User: The target is an MmcQ/YjbR family DNA-binding protein from Oscillospiraceae: MNEKQLLNLCLRFPDACVDYPFRDDNTPVLRHRGNRKWFGMILHLNGELCINLKCEPEKAEFWRSTYSGVTPAWHMNKLHWNTVYPNKAIPLRDLQEMIEDSYQLTQSHQKGKSV

The starting nanobody is: QVQLVESGGGLVQAGGSLRLSCAASGRTFDLLQMGWFRQAQGKEREFVATILIDMETTYYTNSVKGRFTISRDDATNTVYLQMNSLKPEDTAIYYCAASSRLSLNGVGKPSEYDYWGQGTQVTVSS

Structure prediction before any mutation:
């Protein structure tokens, strides 16, 4: 799968949009329109397509132990973020679950919600 | 436009502690980083610590690692600097800074911050 296809998977959610917050490059960031929180960052590491996605710590450890294409995140907090390589033998269903989890985790604030 | 207001500075003896606060107001939902710089008399402003908000990562200058802790309250858009084991060389004006854009290669450069507070004095006596 290529960057456009991966971006389209992320943009299926109702409040999802893409932004380019970095001064010096065109790294796409997936954000909520309402609260502006990031739920994904699409990047290339050593020429390989990957996406940083938020994940609960125990589930993050599960994915990392299950797939070599899931590692502690680059540039992000490694406790709550994974780097996912979609072309390293990750089933599409699991990739979609990882994306959905990240979208929901960044949406669900009980108190002190951001707009 | 974002306004930054620091508080918590003062006079403290060496070995003591202070907690600085920086409250952000205005259009804060797009902020990507908030951090602290300091300027001692006769010196250039230097990086102390910053937090990358959505990335949930922190960076510190080497001289404060293990002594200072930066944290953020999402509900109030307030950033804190807990300063422990203070030394006379920590004496400076401490400035809160924030930006709605960032460069990962420029973390800690003052030019990467768009908004600045007025500063709060920290004085550490021997």
């Amino acid at each position: 799968m290529n960057e456009k296809q991966l971006l389209n998977l992320c943009l299926r959610f109702p409040d999802a949009c893409v932004d380019y917050p970095f001064r010096d490059d065109n790294t796409p960031v997936l954000r909520h329109r309402g609260n502006r929180k990031w739920f994904g960052m699409i990047l290339h590491l050593n020429g390989e397509l990957c996406i940083n996605l938020k994940c609960e710590p125990e589930k993050a450890e599960f994915w990392r132990s299950t797939y070599s294409g899931v590692t502690p995140a680059w540039h992000m907090n490694k406790l709550h973020w994974n780097t996912v390589y979609p072309n390293k033998a990750i089933p599409l269903r699991d990739l979609q679950e990882m994306i959905e989890d990240s979208y929901q985790l960044t949406q669900s604030h009980q108190k002190g919600k951001s707009v | 436009q974002v306004q930054l207001v620091e508080s918590g500075g003062g006079l403290v003896q060496a070995g003591g502690s202070l907690r600085l606060s920086c409250a952000a107001s205005g259009r804060t939902f797009d902020l990507l980083q908030m951090g602290w710089f300091r300027q001692a008399q006769g010196k250039e402003r230097e990086f102390v610590a910053t937090i990358l908000i959505d990335m949930e990562t922190t960076y510190y200058t080497n001289s404060v690692k293990g002594r200072f802790t930066i944290s953020r309250d999402d509900a109030t858009n307030t950033v804190y600097l807990q300063m422990n084991s203070l030394k006379p060389e920590d004496t400076a004006i401490y400035y809160c800074a924030a930006s709605s854009r960032l460069s990962l290669n420029g973390v800690g450069k003052p030019s990467e911050y768009d908004y600045w507070g007025q500063g709060t004095q920290v004085t550490v006596s021997s």

Where do they meet?

Model: Mostly on the target's loops, where Phe22, Trp38 and Met76 offer nonpolar surface among the basic residues Arg23, Arg31, Arg36, Lys37 and Lys54. All three nanobody CDRs take part. Numbering is sequential along each chain, not by an antibody scheme. The structures are models and the effects on binding are estimates, none tested by experiment.

User: What do the nanobody changes Met55Phe, Thr57Ser and Leu104Gly do?

Model: They are predicted to diminish binding greatly. In CDR2, Met55 lies against target Phe22, Trp38 and Met76, and Thr57 against Met76 and Asn77. In CDR3, Leu104 meets target Phe22 and His75. The variant cannot be placed reliably, so a spoiled nonpolar fit is only an inference.

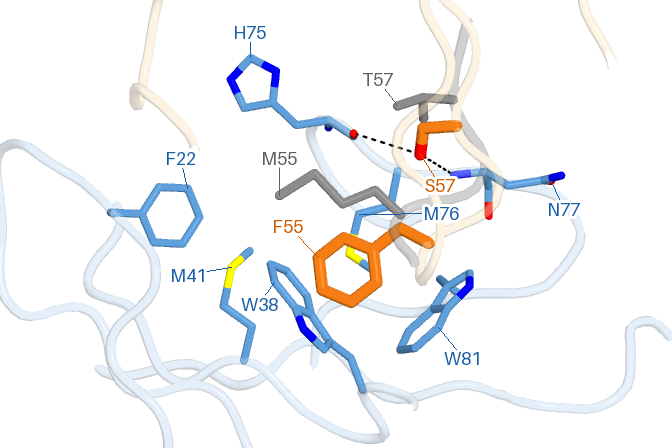
Met55Phe and Thr57Ser near target Phe22, Trp38 and Met76, with old side chains gray, new ones orange and target residues blue. Only one of the repeated predictions is pictured each time, with dashes for its possible hydrogen bonds; the text goes by what most predictions agree on, which may be fewer bonds.

User: How about Glu56Gly with Ser99Gln, again from the start?

Model: The pair is computed to be very unfavorable. Binder Glu56 forms a salt bridge with target Lys54 and a hydrogen bond with Trp81, while binder Ser99 bonds to target Arg23. No dependable complex emerges, though glycine could supply neither of the glutamate's side-chain interactions.

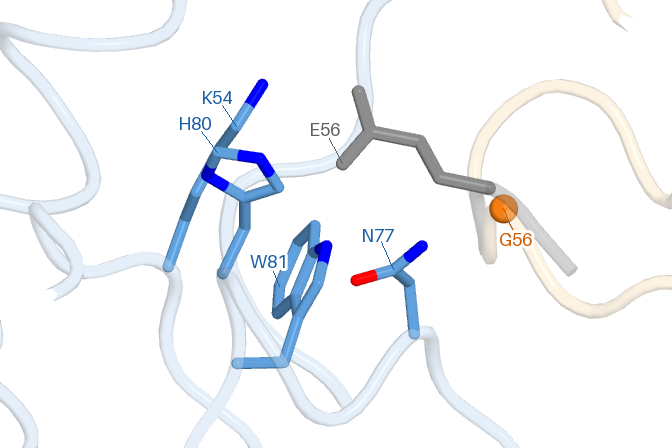
Glu56Gly beside target Lys54, Asn77 and Trp81.

User: And Leu104His alone?

Model: It is predicted to diminish binding sharply. Histidine keeps leucine's contact with target Phe22 and adds hydrogen bonds to Asp24, Asp25 and Thr27, but leaves His75. Elsewhere, binder Met55 loses target Phe22, and CDR2 loses hydrogen bonds to target Trp38 and Asn77. The new bonds apparently cannot repay those losses.

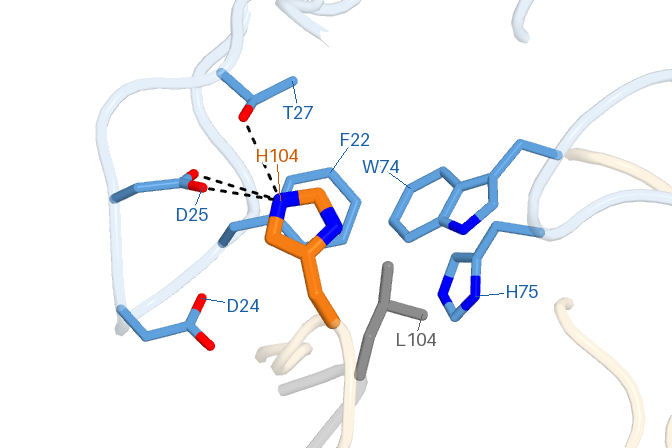
Leu104His among target Phe22, Asp25, Thr27 and His75.

User: What comes of Leu32Val, Thr57Phe and Glu112Asp?

Model: This round is computed to be strongly unfavorable. It shortens CDR1's Leu32, which rests on target Pro21 and Trp38, and CDR3's Glu112, which pairs with target Arg23. It also adds a bulky ring where threonine meets target Met76. The variant's position is uncertain, and no single change can be blamed.

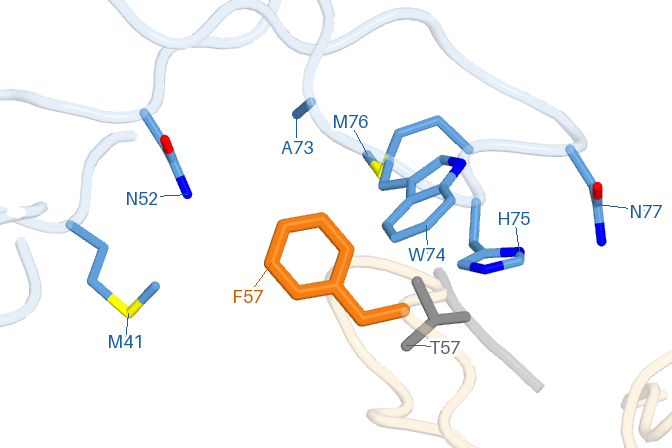
Thr57Phe near target His75, Met76 and Asn77.

User: What about Met55Glu, Arg101Ser and Asp114Gly?

Model: Predicted binding diminishes greatly, leaving no trustworthy arrangement. Glutamate brings a charge to methionine's nonpolar surroundings. In CDR3, Arg101 lies along target Arg23 and Asp114 forms a salt bridge with it, so trimming them may also cost.

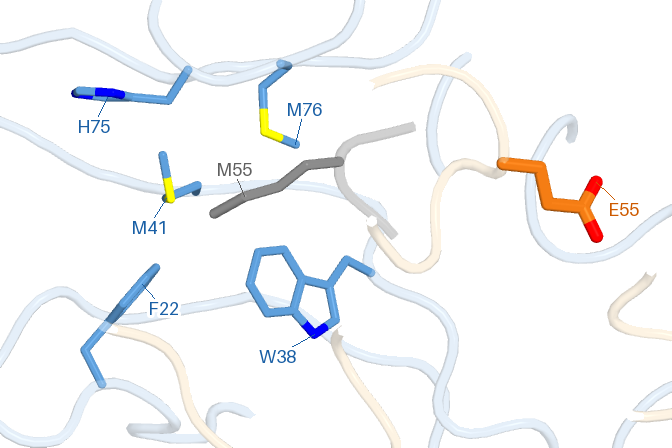
Met55Glu laid onto the earlier design's pose, near target Phe22, Trp38 and Met76.

User: And Met55Thr, Leu102Val and Asp114Trp?

Model: These are computed to be very unfavorable too. Binder Met55 and Leu102 both reach target Phe22, which shorter, branched side chains may fail to do, and tryptophan cannot keep the salt bridge to target Arg23. The model is too uncertain to confirm either explanation.

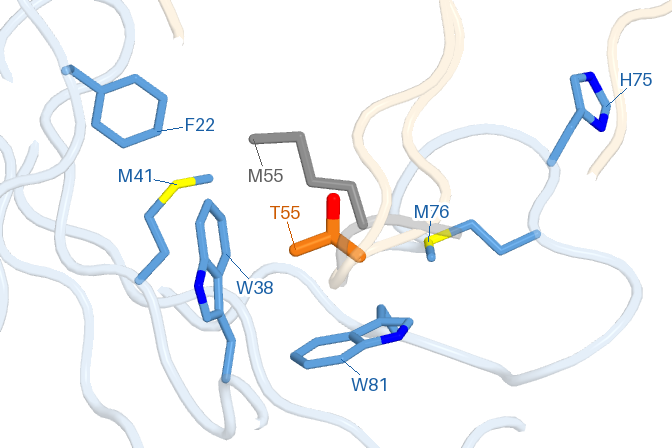
Met55Thr beside target Phe22, Trp38 and Met76.

User: How do Asp30Glu, Arg101Ser and Ser103Leu fare?

Model: They are predicted to diminish binding severely. CDR1's Asp30 bridges target Arg31 and Arg36, while binder Arg101 touches target Arg23 and binder Ser103 hydrogen-bonds to target Asp24. Glutamate keeps the charge with a different reach, and leucine lacks serine's hydroxyl, but the new contacts are unresolved.

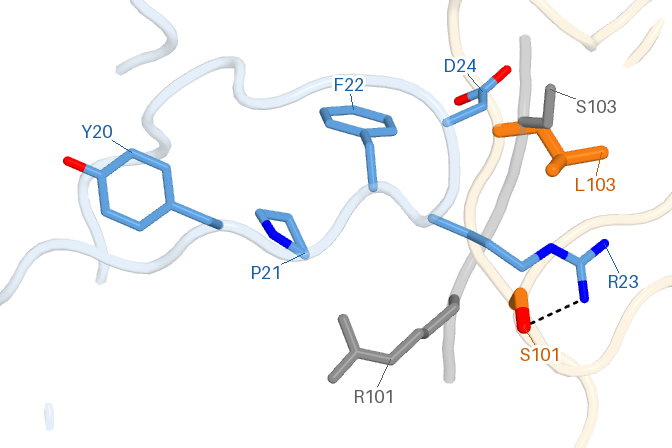
Arg101Ser and Ser103Leu along target Phe22, Arg23 and Asp24.

User: What happens with Glu56Gln, Leu102Asn and Glu112Gln?

Model: The computed effect is highly unfavorable, so the start remains the best design so far. Neutral amides replace the acids paired with target Lys54 and Arg23, and a polar group replaces the leucine against target Phe22. Any of these could matter, and the variant finds no clear placement.

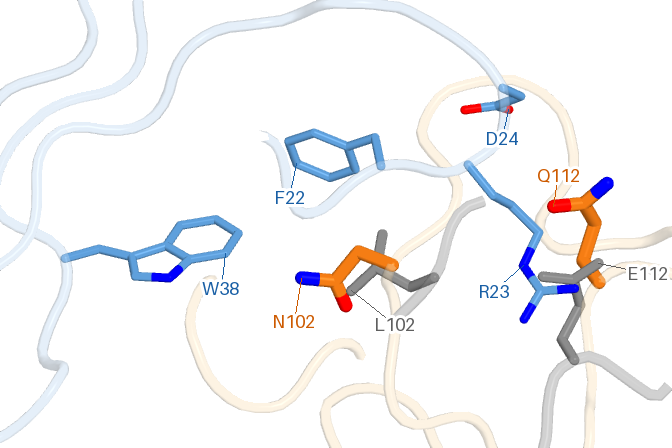
Leu102Asn and Glu112Gln near target Phe22 and Arg23.

User: And Asp54Glu with Gly108Ser?

Model: This pair is predicted to boost binding, and both are carried forward. Like aspartate, CDR2's Glu54 touches target Trp38 and hydrogen-bonds to its backbone, but the longer side chain also reaches target Lys37. Binder position 108 has no lasting target contact before or after. The extra reach is a plausible cause, though the changes are not separated.

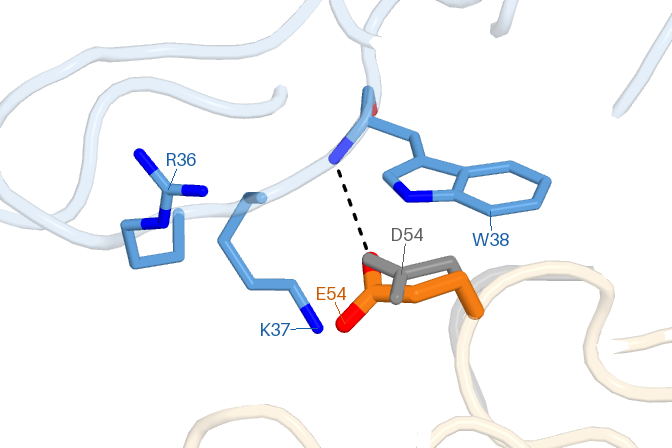
Asp54Glu beside target Arg36, Lys37 and Trp38.

User: From there, what do Glu54Ile and Ser99Ala do?

Model: They are computed to be very unfavorable, with no reliable complex. Isoleucine's side chain cannot make glutamate's hydrogen bond to the backbone of target Trp38. Binder Ser99 only grazes target Arg23 in the best design so far, which makes position 54 the likelier cause.

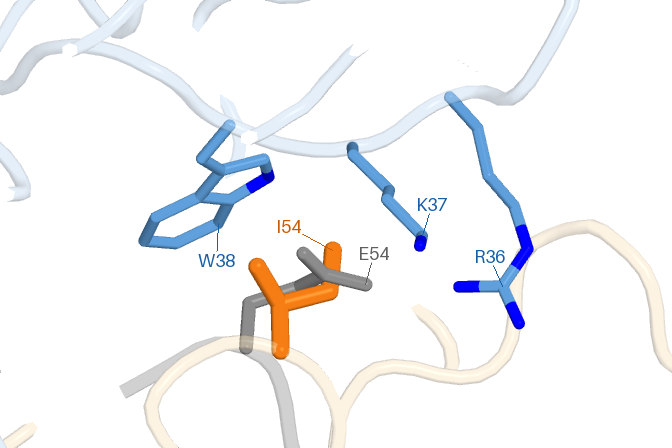
Glu54Ile near target Lys37 and Trp38.

User: What about Phe29Leu?

Model: It is computed to be favorable and is kept. Both side chains rest against target Arg36 from CDR1, so an aromatic ring seems unnecessary there. The contacts do not explain why leucine does better.

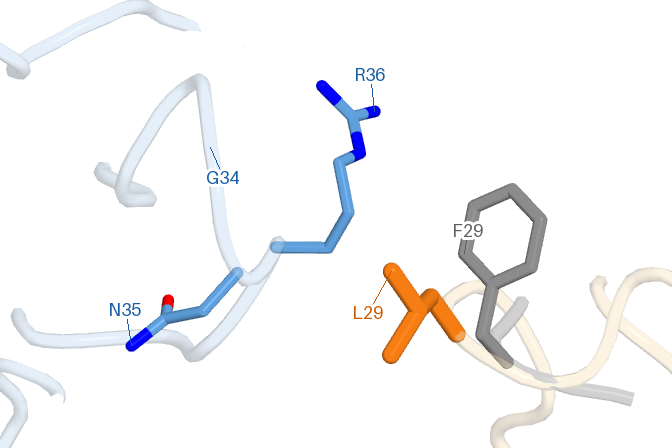
Phe29Leu beside target Gly34, Asn35 and Arg36.

User: How do Leu52Arg, Ser103Asn and Glu112Asn turn out?

Model: Together they are predicted to boost binding, and all three stay. Binder Asn103 hydrogen-bonds to target Arg23 in place of Asp24, which it still touches. Binder Asn112 gives up the salt bridge to Arg23 but keeps its backbone hydrogen bond, and CDR2's position 52 has no stable target contact either way.

Nearby, binder Leu102 gains target Trp38 and Leu104 gains target Asp24 and Asp25, while Leu32 loses target Pro21. CDR3 may sit more snugly, but no one change earns the credit.

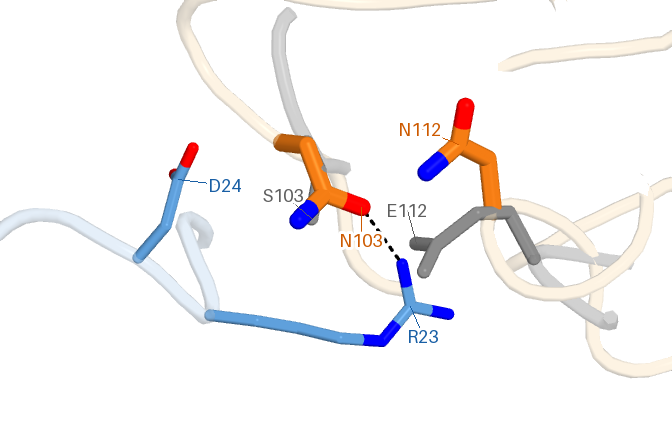
Ser103Asn and Glu112Asn around target Arg23 and Asp24.

User: And Met55Asp on that design?

Model: This single change is predicted to diminish binding greatly. Aspartate retains target Trp38 but loses Phe22, Met76 and the backbone hydrogen bond with Asn77. Binder Glu54 gains a salt bridge to target Arg31, while binder Asp30 loses its bridge to target Arg36. A short, charged side chain seems poorly suited to this nonpolar patch.

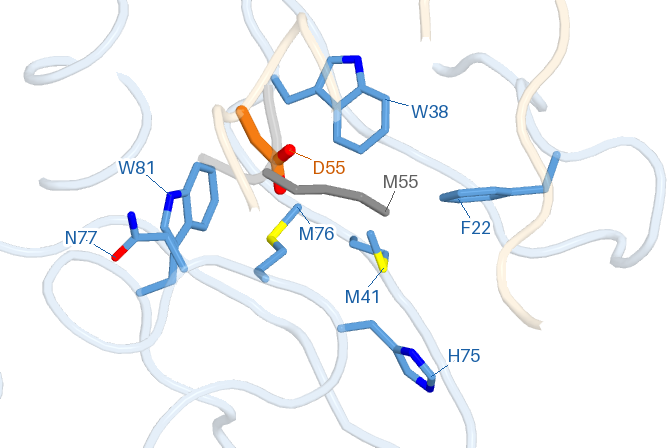
Met55Asp among target Phe22, Trp38, Met76 and Asn77.

User: What follows from Glu54Leu with Ser111Tyr?

Model: The round is computed to be strongly unfavorable. Leucine still touches target Lys37 and Trp38, but lacks the hydrogen bond to the Trp38 backbone and the salt bridge that glutamate now makes with Lys37. In CDR3, Tyr111 loses serine's faint contact with target Arg23. This suggests that packing alone is insufficient at binder position 54, although tyrosine may contribute.

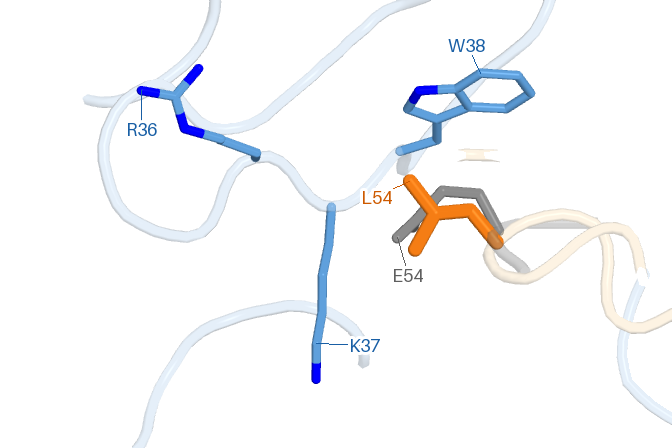
Glu54Leu next to target Lys37 and Trp38.

User: How about Leu29Gly, Ser99Ile and Leu104Tyr?

Model: Binding is predicted to diminish sharply. Glycine nearly abandons target Arg36, isoleucine loses a marginal contact with target Arg23, and binder Asn103 loses its hydrogen bond to that arginine. Tyrosine preserves leucine's contacts and adds a hydrogen bond to target Thr27, which apparently does not compensate.

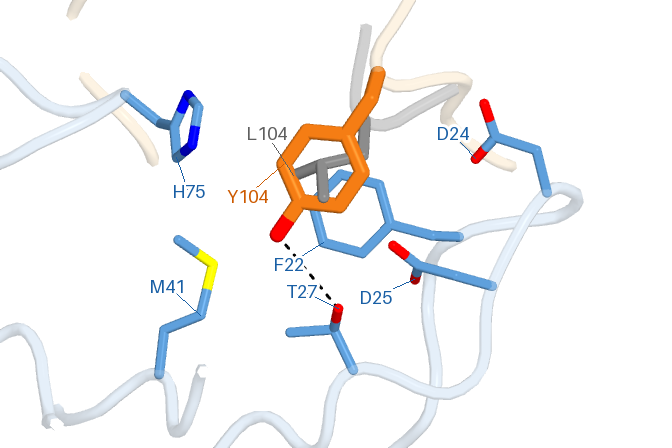
Leu104Tyr near target Phe22, Asp25, Thr27 and His75.

User: And Glu56Asn with Leu104Ile?

Model: They are computed to be unfavorable, though less severely. Asparagine merely brushes target Asn77, losing the salt bridge to Lys54 and hydrogen bonds to Asn77, His80 and Trp81. Isoleucine keeps target Phe22, Asp24 and Asp25 but loses His75. Either change could contribute.

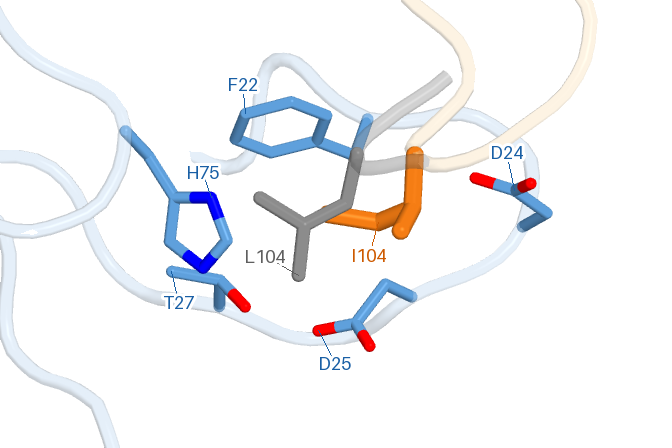
Leu104Ile beside target Phe22, Asp25 and His75.

User: Which design is best overall?

Model: The one carrying Phe29Leu, Leu52Arg, Asp54Glu, Ser103Asn, Gly108Ser and Glu112Asn. Together these are predicted to boost binding greatly over the start, and the interface is modeled with confidence.

Its sequence is: QVQLVESGGGLVQAGGSLRLSCAASGRTLDLLQMGWFRQAQGKEREFVATIRIEMETTYYTNSVKGRFTISRDDATNTVYLQMNSLKPEDTAIYYCAASSRLNLNGVSKPSNYDYWGQGTQVTVSS

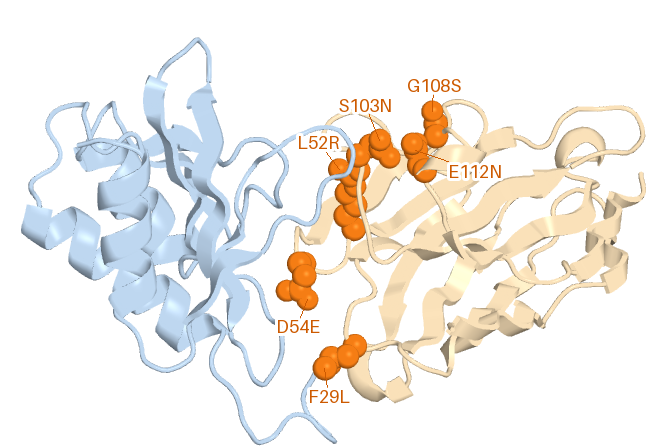
The whole final complex, with the target pale blue, the binder pale orange and side chains that differ from the start as orange spheres.

User: What does this target want from a binder?

Model: The predictions favor a nonpolar core flanked by acids. Binder Met55, Leu102 and Leu104 gather around target Phe22, while Leu32, Met55 and Leu102 cover target Trp38, and Met55 and Thr57 meet target Met76. Binder Asp30 pairs with target Arg31 and Arg36, Glu54 with target Lys37, and Glu56 with target Lys54. Against target Arg36, leucine is preferred to phenylalanine at binder position 29.

They also favor polar CDR3 contacts around target Arg23, made by binder Arg101, Asn103, Asn112, Asp114 and the Leu102 backbone. An acid at binder position 112 appears dispensable in that setting.

The clearest changes to avoid are Met55Asp and Leu104His, each computed to be very unfavorable alone. Combined changes also argue, less directly, against nonpolar residues at binder position 54 and against removing the acid at 56. Extra hydrogen bonds from position 104 bring no predicted gain when established contacts are lost alongside them.